The target is the endoribonuclease YbeY from Alienimonas: MGGPGDDAGHGPALGDGDELAGETLLAVEVDETVPHADRLAAAAVAALKVGGAVAAQLELAVVHDAEMHALNVRWLKHDYTTDVLSFPLGGAGTPGDPLSGQVIVNPDYAFREAAGHAWPPHELSADLRELMLYVAHGTLHVCGFDDQTDAQLSEMRAAEAAALAACDVAVPPGHGSPGGDGGSGVSEGQRSG

The starting design is a 63-residue minibinder: MTKYYKQAKKQYGDDFTLGSFLFWLYFVSEKSGSPKIIEAAEKEIKEVTKGMTPEEIEELLKQ

The binder's three helices cover a site that includes the target's helical residues Leu71, Trp75 and Leu76 and a largely nonpolar strand from Leu85 to Gly90. Target residues Glu29, Glu59, Gln102 and His141 offer polar partners. All structures and binding outcomes described here are computed, not measured. Each step alters the template, the best design so far.

What happens when Q11M and I37A are made together? Binder Gln11 hydrogen-bonds to target Ser86 and rests against His141, while binder Ile37 touches target Leu89 and Gly101. The pair comes out behind in the prediction, and the variant cannot be placed reliably. Losing either a polar bond or nonpolar bulk could be responsible.

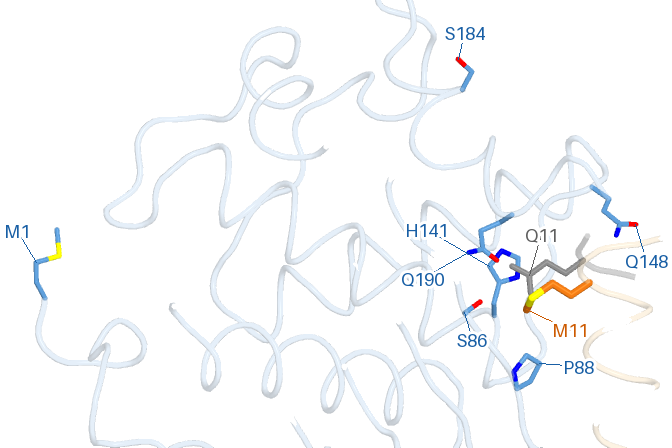
Q11M is shown near target Ser86, Pro88 and His141, with the old side chain gray, the new one orange and target residues blue. The close-ups each come from a single predicted structure, whose polar contacts are dashed; only those that persist from model to model count as bonds in the text.

How does the binder respond to Y4E with I37V? Its Tyr4 lies against target Leu89 and Gly90 and bonds to the Gly91 backbone; its Ile37 also meets Leu89. This is a better predicted binder and becomes the template. Glu4 lies along target Pro88, Leu89 and Gly90, Val37 meets target Glu59, and binder Ser34 settles against target Glu29. The strand apparently needs no ring at position 4, though this step cannot separate the changes.

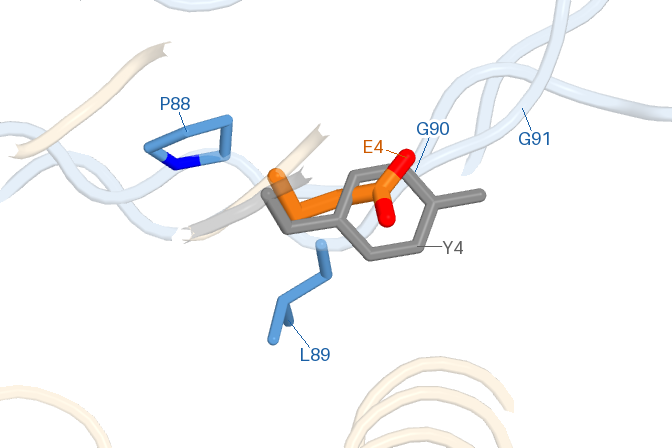
Y4E is shown beside target Pro88, Leu89, Gly90 and Gly91.

What does Q11H do to the glutamine's hold on target Ser86 and His141? The change comes out behind in the prediction. His11 keeps His141 and reaches target Asp146 and Gly183, but the Ser86 bond goes. Despite gains elsewhere, binder Glu4 and Ala8 leave target Pro88, and binder Gln7 loses its bond to the His141 backbone, suggesting that the ring unsettles the first helix.

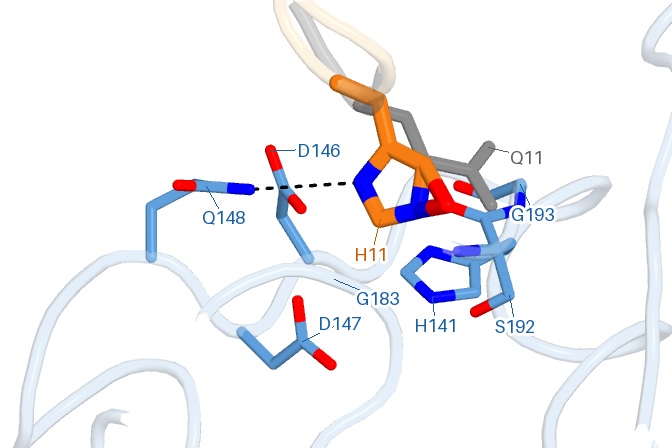
Q11H appears with target His141, Asp146 and Gly183.

Does it matter if V37N makes the valine touching target Glu59 polar? The prediction is about level, and the template stays. Asn37 touches target Leu89 and bonds to the Gly101 backbone, while binder Glu4 loses target Pro88. The gains and losses may cancel.

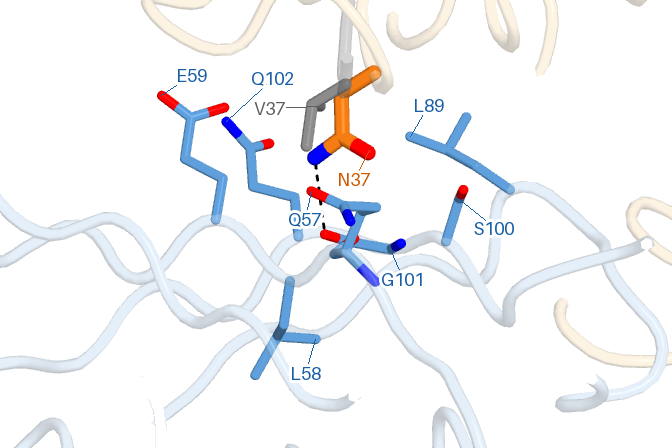
V37N is drawn among target Glu59, Leu89 and Gly101.

What follows from G13L, at a binder loop glycine with no lasting target contact? The variant is a far poorer predicted binder, with no dependable placement. Contacts do not explain this; the loop may need a backbone shape that glycine adopts more easily than leucine.

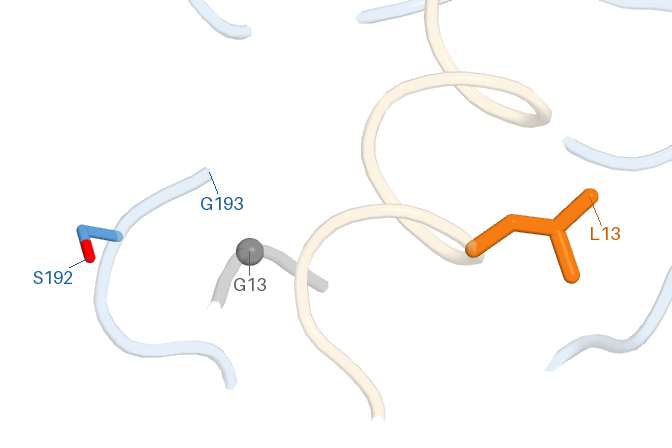
G13L is overlaid on the template's pose near target Ser192 and Gly193.

How do the loop changes D15T, S32T and G33Y fare? Binder Asp15 hydrogen-bonds to target His78, while binder Ser32 and the Gly33 backbone bond to target Glu59. Together they come out far behind in the prediction, leaving the bound arrangement uncertain. Branched or bulky side chains may disturb these polar loop contacts, but no single change can be blamed.

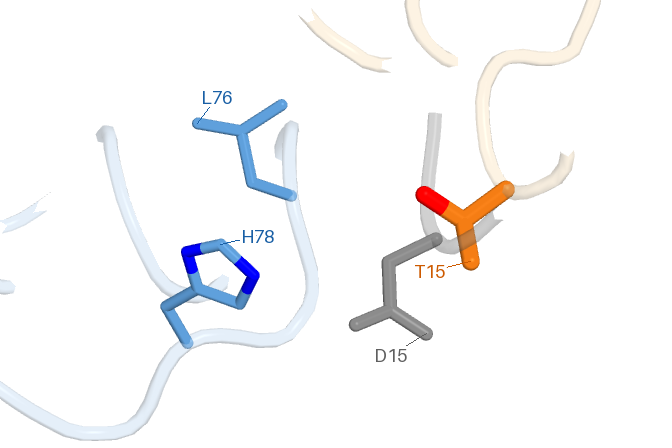
D15T is overlaid on the template's pose beside target Leu76 and His78.

What about W24Y, in the second helix? Binder Trp24 sits against target Trp75, Phe87 and Leu89 and bonds to Gln102. Tyrosine comes out ahead in the prediction and is carried forward. It keeps all those partners except Leu89. Binder Tyr12 gains target Phe87 and binder Ser34 bonds to target Glu29, although binder Ala8 and Phe23 lose contacts. A smaller ring that still hydrogen-bonds may let its neighbours settle better.

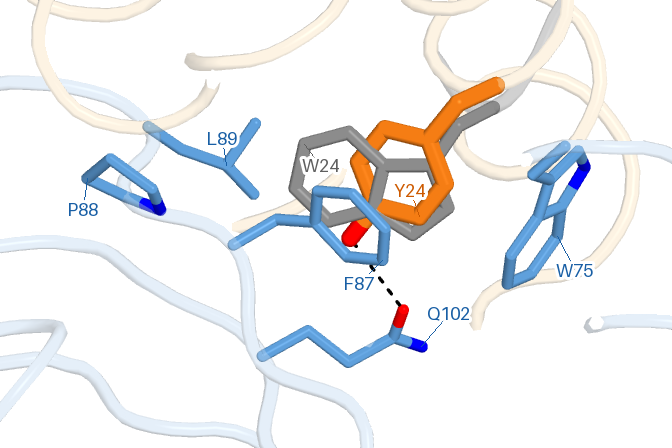
W24Y is shown with target Trp75, Phe87, Leu89 and Gln102.

Where do Y12L and D15Y lead? Binder Tyr12 touches target Leu76 and Phe87 and bonds to the Ser86 backbone, and binder Asp15 bonds to target His78. The result is a much poorer predicted binder, for which no trustworthy complex emerges. Leucine cannot supply tyrosine's hydroxyl, a plausible cause, though replacing Asp15 may also contribute.

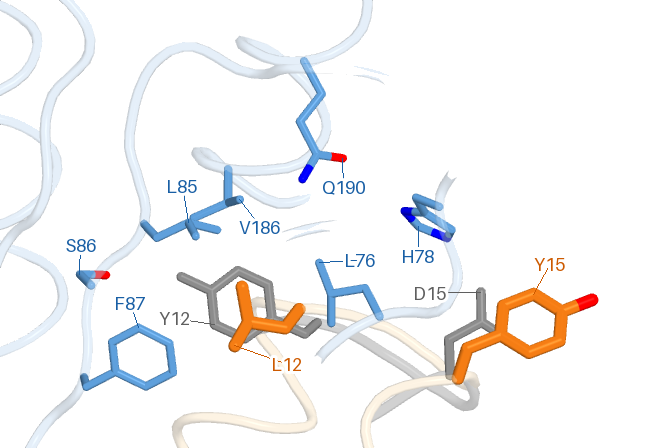
Y12L and D15Y appear near target Leu76, His78, Ser86 and Phe87.

What is the effect of combining E4K, Y24V and A40T? On the target, the binder's Glu4 lines Pro88 through Gly90, its Tyr24 meets Trp75, Phe87 and Gln102, and its Ala40 grazes Leu89 and Ser100. In the prediction this variant comes out far behind, and its position is unresolved. Removing the ring and hydroxyl at 24 could be costly, but the charge reversal and the threonine are not tested separately.

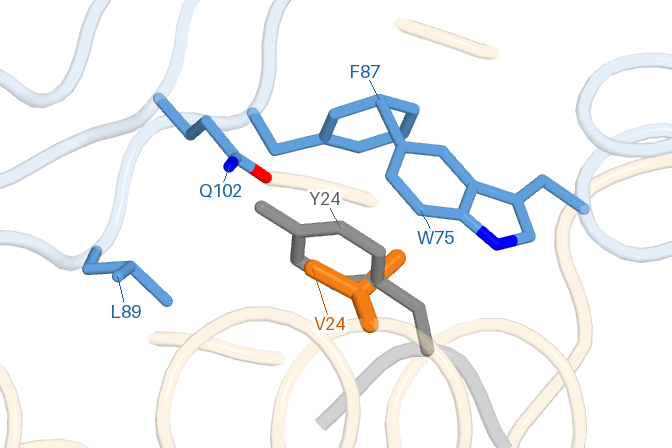
Y24V is drawn with target Trp75, Phe87, Leu89 and Gln102.

How does Y12W compare with the tyrosine that meets target Leu76, Phe87 and the Ser86 backbone? Tryptophan makes a far poorer predicted binder. It keeps Leu76 and the backbone bond and trades Phe87 for target Leu85, while binder Ala8 regains target Pro88. These modest shifts hardly explain so large a drop; perhaps the larger ring fits awkwardly.

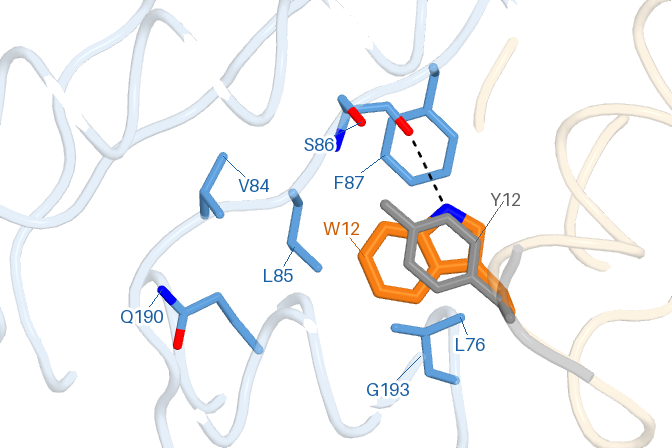
Y12W is shown beside target Leu76, Leu85, Ser86 and Phe87.

What comes of F21Y with E44Q? Binder Phe21 only brushes target Pro88, and binder Glu44 has no consistent partner on the target. The pair comes out far ahead in the prediction, and both enter the template. Tyr21 hydrogen-bonds to the Pro88 backbone, and Gln44 rests on target Leu89. An added hydroxyl and a neutral side chain beside leucine could each help, but their shares are unknown.

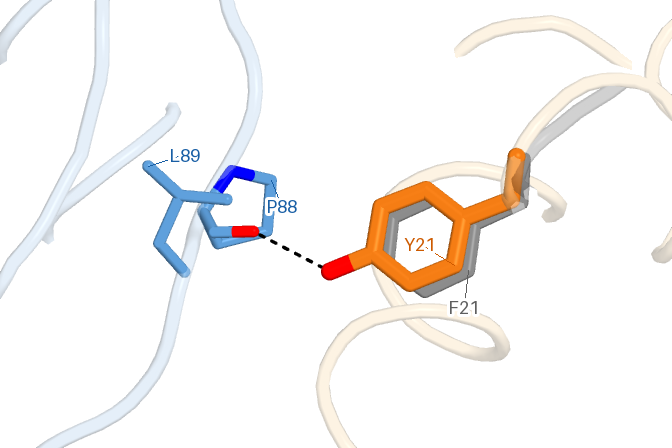
F21Y appears next to target Pro88 and Leu89.

How do F27Y and S32R perform together? Binder Phe27 leans on target Leu71 and Trp75, and binder Ser32 bonds to target Glu59. This is a poorer predicted binder, so the template stands. Tyr27 keeps the packing and adds a bond to target Glu67. Arg32, however, scarcely reaches Glu59, and the binder's backbone bond to that glutamate shifts from Gly33 to Ser34. Despite its complementary charge, arginine may be too long for this loop.

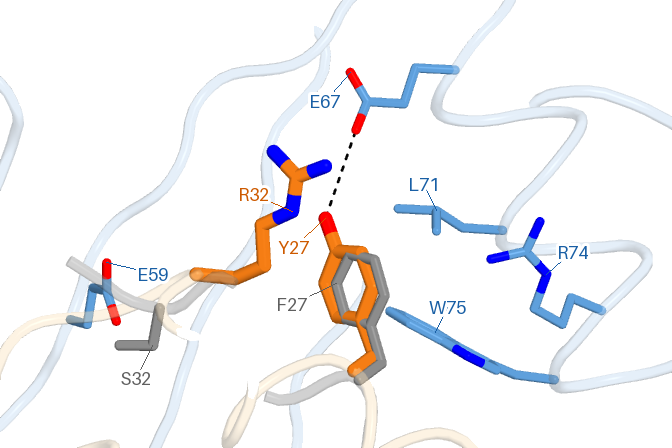
F27Y and S32R are shown with target Glu59, Glu67, Leu71 and Trp75.

What if F27Y comes with S29I and V48I? Binder Phe27 touches target Leu71 and Trp75, whereas binder Ser29 and Val48 make no persistent target contact. The trio comes out ahead in the prediction and forms the new template. Tyr27 again bonds to target Glu67, and neither isoleucine engages the target steadily. Binder Phe16 and Ser20 gain contact with Trp75, and binder Gln44 bonds to the target's Leu89 backbone. The isoleucines may help by firming the fold, so credit remains open, but S32R now looks the likelier liability in the previous step.

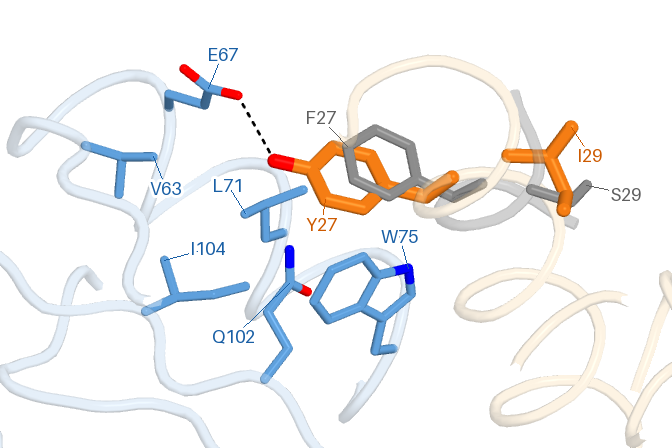
F27Y and S29I are drawn with target Glu67, Leu71 and Trp75.

What does the reversal Y24W do in this setting, where binder Tyr24 meets target Trp75, Phe87 and Gln102? It comes out behind in the prediction. Trp24 adds target Leu89, but binder Phe16 loses Trp75, and bonds to target Gln148 and Glu29 disappear as one to His78 forms. As before, the smaller ring seems to suit the surrounding interface better.

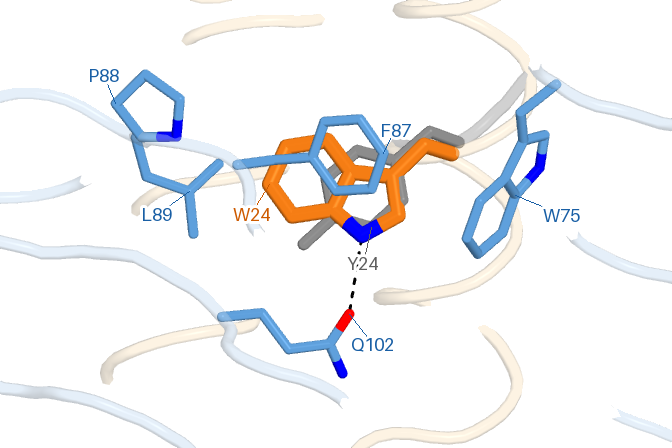
Y24W appears among target Trp75, Phe87, Leu89 and Gln102.

Does V37I make a difference, given that binder Val37 only skims target Gln57, Glu59, Leu89 and Gly101? Predicted binding is essentially unchanged, and valine stays. Ile37 makes fuller contact with Glu59 and Leu89, yet the position appears tolerant. This hints that Y4E drove the gain it shared with I37V, although the background now differs.

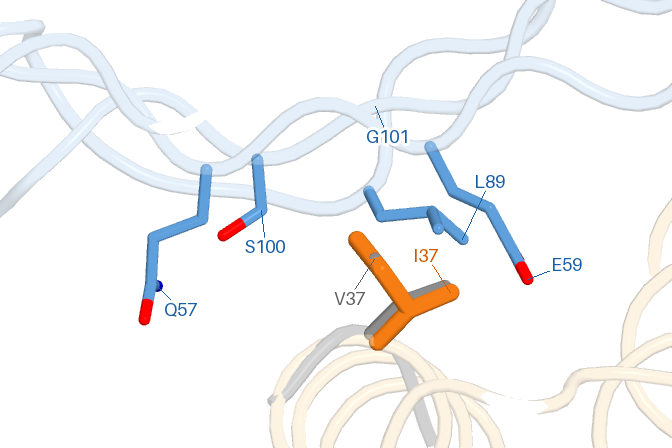
V37I is shown near target Gln57, Glu59, Leu89 and Gly101.

The best design carries Y4E, F21Y, W24Y, F27Y, S29I, I37V, E44Q and V48I. It is a far better predicted binder than the start, with a confidently modelled interface: MTKEYKQAKKQYGDDFTLGSYLFYLYYVIEKSGSPKVIEAAEKQIKEITKGMTPEEIEELLKQ

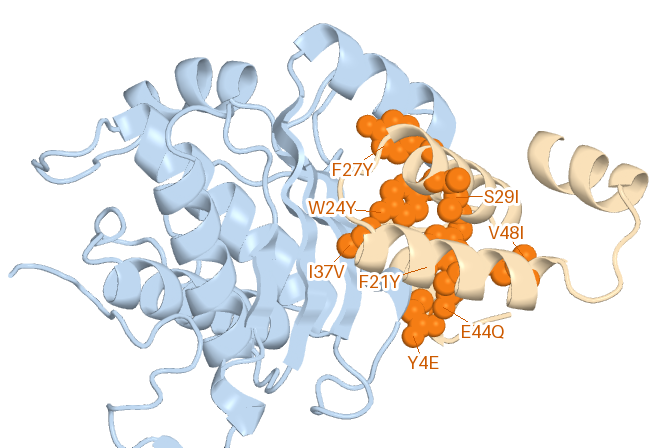
The whole final complex shows the target in pale blue and the binder in pale orange, with side chains that differ from the start as orange spheres.

Against this target, the predictions favor aromatic side chains that also hydrogen-bond. Binder Tyr12 and Tyr24 cover the target's Trp75, Leu76 and Phe87 patch while bonding to the Ser86 backbone and Gln102, and at both positions tyrosine is preferred to tryptophan. Binder Tyr21 and Tyr27 add bonds to the target's Pro88 backbone and Glu67, and binder Glu4 and Gln44 lie against target Leu89, though support for these four comes from combined changes.

The predictions also favor keeping binder Gln11 beside target His141, glycine at 13 and, less certainly, Asp15 and the small Ser32 and Gly33 facing target Glu59. Binder position 37 accepts valine, isoleucine or asparagine. The changes to avoid appear to be those that crowd the loops, replace Gln11, or enlarge or remove the rings at 12 and 24.